Student: The target is a bacterial histidine kinase: MNGGFLFRQKMTPSGWKEHEQFNRKIVASAPVGICILRTLDGTNILSNELAHNYLNMLTHEDRQRLTQIICGQQVNFVDVLTSNNTNLQISFVHSRYRNENVAICVLVDVSARVKMEESLQEMAQAAEQASQSKSMFLATVSHETAHAAVRNYR

The starting minibinder is: MSDDDKEELVIGIAKALLIAMIRDFKKFEKFSSKKDFKKKRKKEKKYLADEFERNLKFVEELVKKFGNDNEEIPYLLKLLYKLFDYLKKN

This is the structural model for those sequences.
Amino acid sequence: MNGGFLFRQKMTPSGWKEHEQFNRKIVASAPVGICILRTLDGTNILSNELAHNYLNMLTHEDRQRLTQIICGQQVNFVDVLTSNNTNLQISFVHSRYRNENVAICVLVDVSARVKMEESLQEMAQAAEQASQSKSMFLATVSHETAHAAVRNYR
Amino acid sequence: MSDDDKEELVIGIAKALLIAMIRDFKKFEKFSSKKDFKKKRKKEKKYLADEFERNLKFVEELVKKFGNDNEEIPYLLKLLYKLFDYLKKN
């Protein structure tokens, strides 16, 4: 039985077999973390290996914040910077699973994308500063030229 | 696990992925307006397109294995494909 750490509920033999096959296929083909959290208390009902690992990166406070957000109705995502500097994007929807209210969550490590976005932001700021310096120089030259035709007031 | 439970999971996963992909696309669009970064924009676009393709193939596989006649499933796939195609064109 290879699903014991992923499944917390008691099941009949037929239910165990179906649960194992579904979990095995999700783990084998999923490019992202997938988990099912109970909205009542944030309990992890089901997760693939990747989601299990990502959830373990969360601090106690991050996990409580995630639970509060999935219990709410305001937003369908949570972004977290973990203690080991992983940028996790967690997207979820509310659904029902075995007569319980749950959040079906997708967890993605977006650290590489965050680094790429930071580099692009830095380059955009540098380009803007260079453009402003050129515009300031042209304004200064225009002002100096006009000032050279100075008219005296008395 | 009942057929209804499997269907709800497929739909839920597809919806959660769609939310994630829309957020990623919106962030990409904010940076894509800067013409000075064509080469880096092209790299980011390819990276994002590869991620979208993997997500689409995964959802298709789930639908083949666990989906049924629920009309919401073809609709969600259509939205995922529209977003992927739009990313590739732009």

Tutor: Every structure and every effect on binding here is a computed prediction, not a measurement.

Student: With that start as the reference, does the L9F, R23I, D36G design gain or lose affinity?

Tutor: It loses predicted affinity, so the reference stays. Phe9 keeps the target's Ile36 but trades Phe22 and Ile104 for Asn23 and Val27. Ile23 cannot make arginine's salt bridge to target Asp79, though binder Lys27 takes it over as the pose shifts. Gly36 gives up only a faint contact.

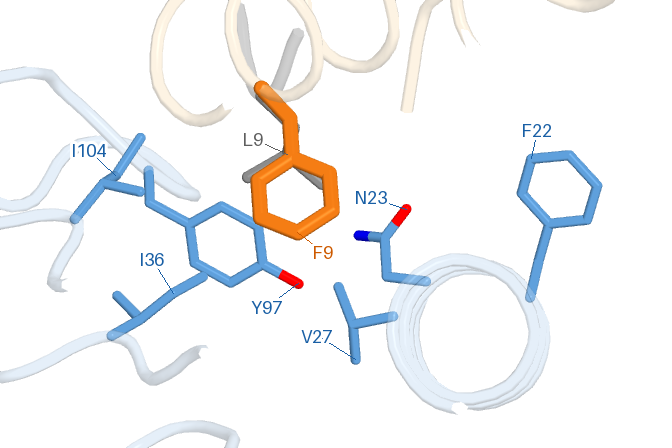
L9F, with the old side chain gray, the new one orange, and target residues including Phe22, Val27 and Ile36 blue. These views use one predicted model apiece and draw its polar contacts as dashes; the description keeps to bonds found in a majority of the models.

Student: Is the binder improved by K40M and R54K?

Tutor: It appears not; predicted binding is about the same, and neither swap is kept. Met40 still rests on target Leu120 but loses Met123 and the hydrogen bond to Ser119. Lys54, long and positive like arginine, still meets target Pro31.

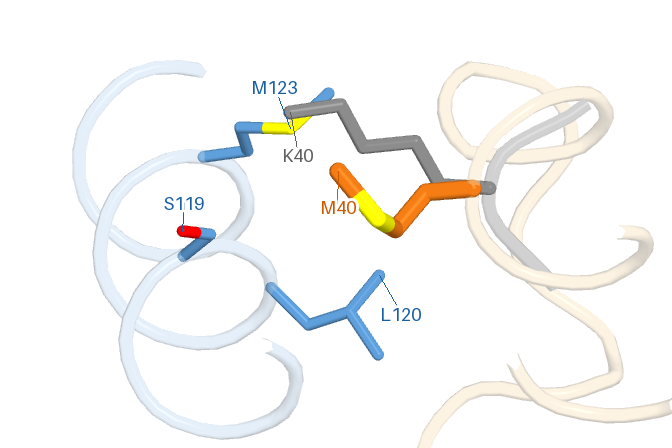
K40M beside target Ser119, Leu120 and Met123.

Student: After L17W and A20T, does it bind more or less avidly?

Tutor: Less avidly, the prediction suggests. Trp17 leaves target Val106 and spreads over Ala30, Pro31, Val32 and Ile34, while Thr20 adds a hydrogen bond to target Ser91. The binder shifts and loses its packing against target Phe22, Asn76 and Tyr97, perhaps to accommodate the added bulk.

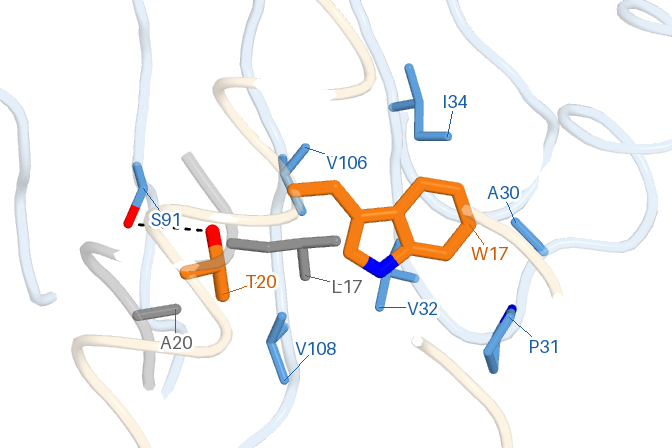
L17W and A20T among target residues including Val32, Ser91 and Val106.

Student: How do R23S, D24N and F37I alter the interaction?

Tutor: The modelled interaction is greatly diminished. Neutral Ser23 and Asn24 hydrogen-bond to target Gln89, but the salt bridges to Asp79 and Arg113 vanish. Ile37 reaches only target Leu120, where phenylalanine also covers Met123 and Ala124. Both charge and packing losses may contribute.

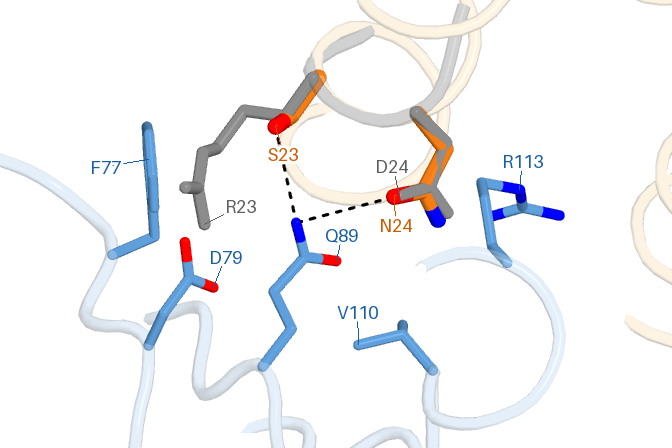
D24N and R23S near target Phe77, Asp79, Gln89 and Arg113.

Student: Does the L9A, I19V design gain or lose affinity?

Tutor: It loses a great deal of computed affinity. Leu9 sits against the target's Phe22, Ile36 and Ile104, whereas alanine only grazes Ile104. Val19 keeps target Ser91 but loses Asn76. The shorter side chains probably leave the interface underfilled.

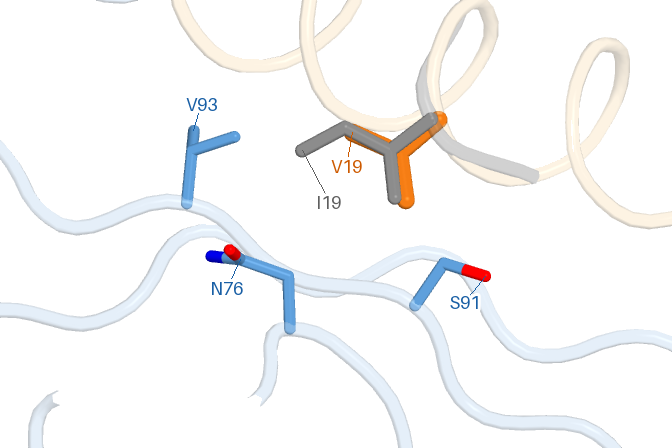
I19V near target Asn76, Ser91 and Val93, with the old binder laid onto the new pose.

Student: Do L9N, L17I and D36P improve the binder?

Tutor: It appears not; predicted binding is far worse. The pose is too uncertain for contacts to explain why. Polar asparagine may suit Leu9's hydrophobic site poorly, but branched isoleucine in the helix or rigid proline in the loop could also matter.

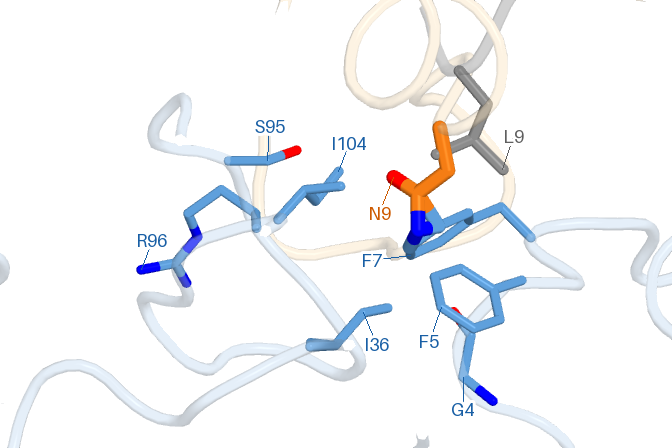
L9N with target residues including Phe5, Phe7, Ile36 and Ile104.

Student: With D5S, K40Q and E51W, is binding more or less avid?

Tutor: Less avid, as modelled. Ser5 loses target Tyr97 and the hydrogen bond to Arg98's backbone, and Gln40 only brushes the target. Trp51 exchanges a salt bridge with target Arg113 for packing on Val32 and Val108. The pose shifts, and the new hydrophobic contact apparently fails to repay the losses.

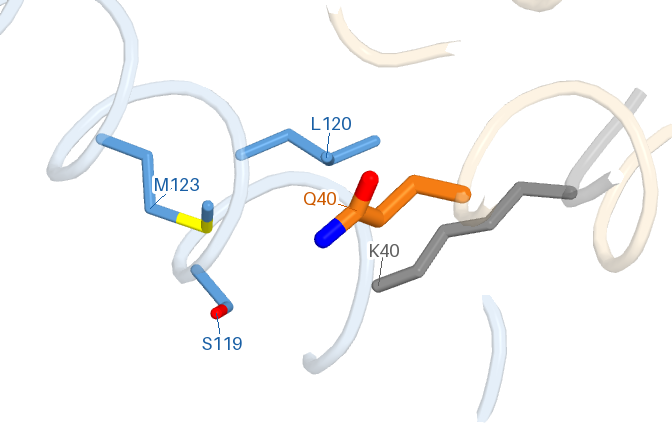
K40Q beside target Ser119, Leu120 and Met123.

Student: What do F37K and F66T do to the interaction?

Tutor: It is predicted to weaken. Lys37 keeps target Ala124 but loses Leu120 and Met123. Thr66 gives up target Phe22 and Lys25 and scarcely reaches Ile26. Aromatic rings probably cover these largely nonpolar surfaces better.

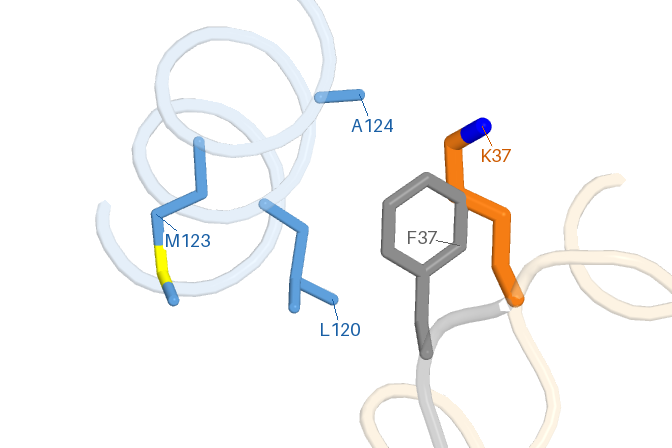
F37K beside target Leu120, Met123 and Ala124.

Student: Is affinity gained or lost with F37S and L48M?

Tutor: Predicted affinity is lost. Small, polar Ser37 leaves the target's Leu120 patch, and Met48 lacks leucine's contact with target Arg113. Neither new side chain holds steadily to the target, so either could be responsible.

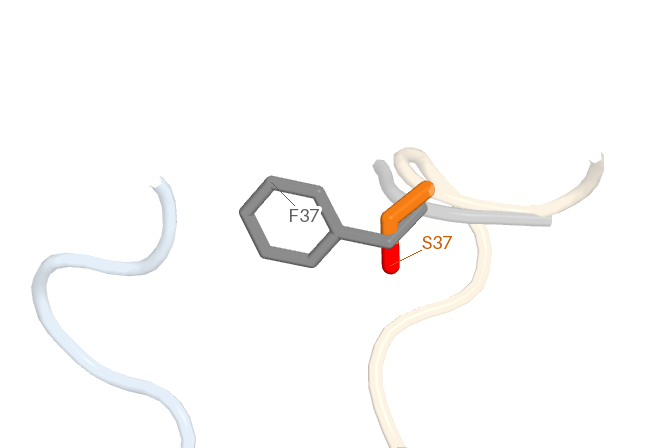
F37S, with the old binder laid onto the new pose and no target residue near enough to draw.

Student: Is the binder improved by A16V and R23E?

Tutor: Apparently not; computed binding worsens sharply. Ala16 touches only target Val106, while valine also meets Ser91, Phe92, Val93 and Ile104. Yet binder Asp5, Glu8 and Leu9 all lose contacts, which may signal crowding. Glu23 keeps target Phe77, but its reversed charge cannot pair with Asp79.

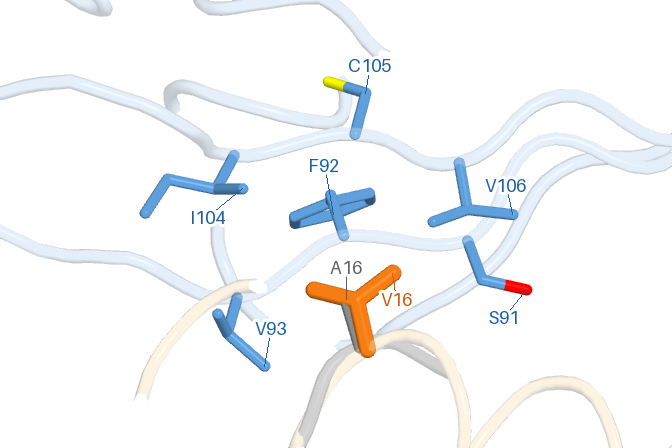
A16V against target residues including Ser91, Val93 and Val106, with the old binder laid onto the new pose.

Student: After L9I and L17A, does it bind more or less avidly?

Tutor: Much less avidly, by prediction, so the start remains the reference. Ile9 keeps target Ile36 and gains Tyr97 but loses Phe22 and Ile104. Ala17 loses target Val32 and hardly reaches Val106. The pose shifts, plausibly because this hydrophobic surface is less well filled.

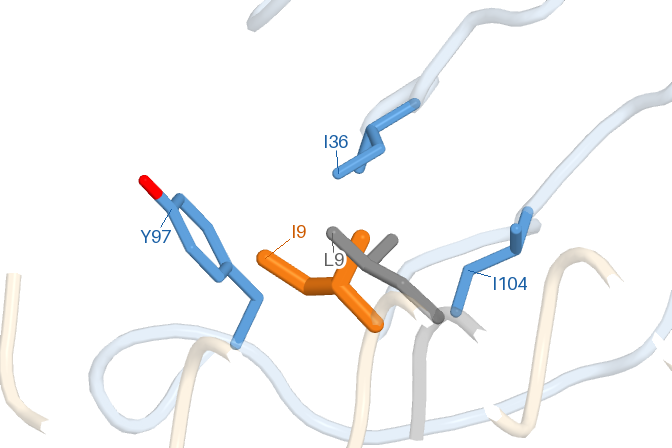
L9I near target Ile36, Tyr97 and Ile104, with the old binder laid onto the new pose.

Student: How do D24A, F28Y and D36G alter the interaction?

Tutor: The predicted interaction is enhanced, and this design becomes the reference. The contacts don't explain the gain. Ala24 still touches target Arg113 but loses that salt bridge and the hydrogen bond to Gln89, while Tyr28 and Gly36 have no steady target partner. Alanine may stabilize the helix, but no swap can be credited alone.

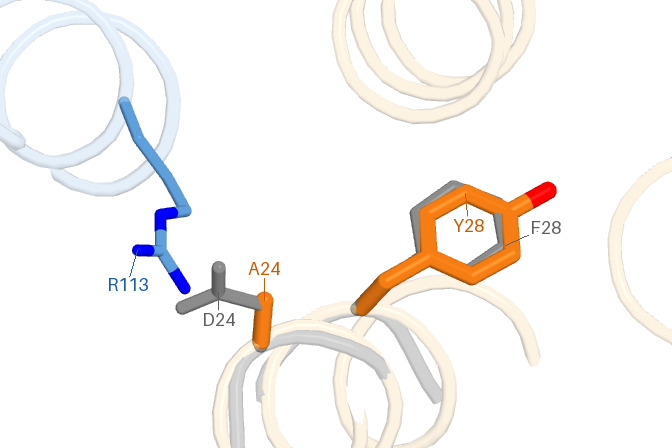
D24A and F28Y with target Arg113, the old binder laid onto the new pose.

Student: Against this new reference, does adding L9F and K65A gain or lose affinity?

Tutor: It gains predicted affinity, and both swaps join the reference. Leu9 here touches target Phe22, Ile36, Tyr97 and Ile104; Phe9 instead lies on Val27, Ile34 and Ile36, and binder Ile13 picks up target Ile104. Ala65 largely releases target Ile26. The ring plausibly suits this aliphatic patch, but L9F also appears in an earlier, weaker design, so the accompanying swaps seem to matter.

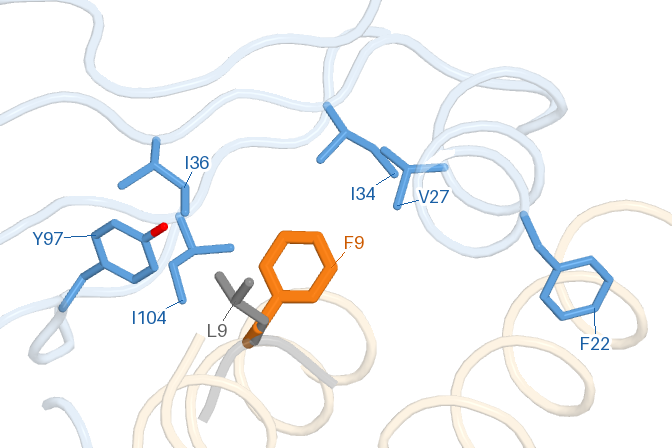
L9F among target residues including Val27, Ile34, Ile36 and Ile104.

Student: Do E44D and I73L improve the binder?

Tutor: It appears not; modelled binding is far worse, and both are dropped. Asp44 keeps target Met116 and no longer sits close to the like charge of Glu117. Neither side chain at binder position 73 steadily touches the target. The pose shifts, parting Asp5 and Ile13 from their packing on target Arg98 and Ile104, but the contacts hardly explain so large a fall.

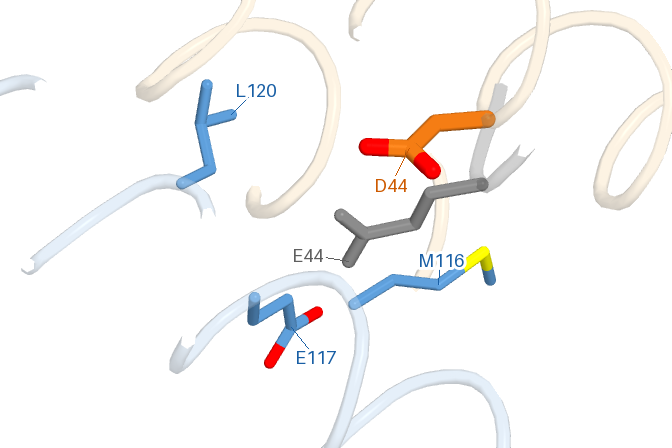
E44D beside target Met116, Glu117 and Leu120.

Student: After K6E and K40M, is binding more or less avid?

Tutor: Less avid, the prediction says. Glu6 gains a hydrogen bond to target His19, and Met40 touches target Leu120 as lysine does. Packing on target Arg98 and Ile104 is again lost, which may outweigh the new bond.

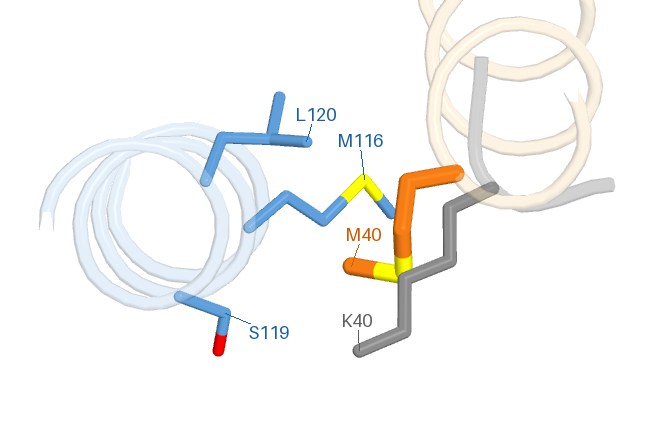
K40M beside target Met116, Ser119 and Leu120.

Student: Which design is best overall?

Tutor: The one carrying L9F, D24A, F28Y, D36G and K65A, predicted to bind far better than the start, with a confidently modelled interface: MSDDDKEEFVIGIAKALLIAMIRAFKKYEKFSSKKGFKKKRKKEKKYLADEFERNLKFVEELVKAFGNDNEEIPYLLKLLYKLFDYLKKN

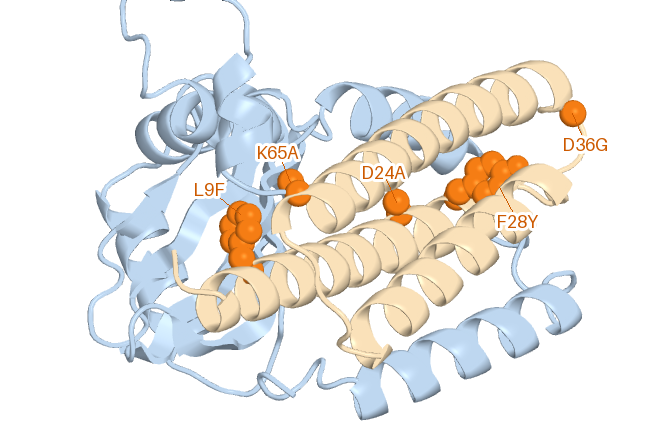
The final complex, target pale blue and binder pale orange, with side chains that differ from the start as orange spheres.

Student: What does this target want from a binder?

Tutor: The predictions favor a hydrophobic face on the binder's first helix: phenylalanine or leucine at 9, Ile13, a small Ala16 and Leu17, covering target Val32, Ile34, Ile36, Ile104 and Val106. Aromatic Phe31 and Phe37 cover the target helix around Leu120, and binder Phe58 lies by target Pro31. Among charges, they favor keeping binder Arg23 opposite target Asp79 and binder Glu51 opposite target Arg113, while Asp24's salt bridge is dispensable.

They disfavor designs that shrink binder positions 9, 17 or 19, enlarge 16 or 17, remove the ring at 37 or the positive charge at 23, or combine E44D with I73L. Because the swaps come in groups, each single-position preference remains an inference.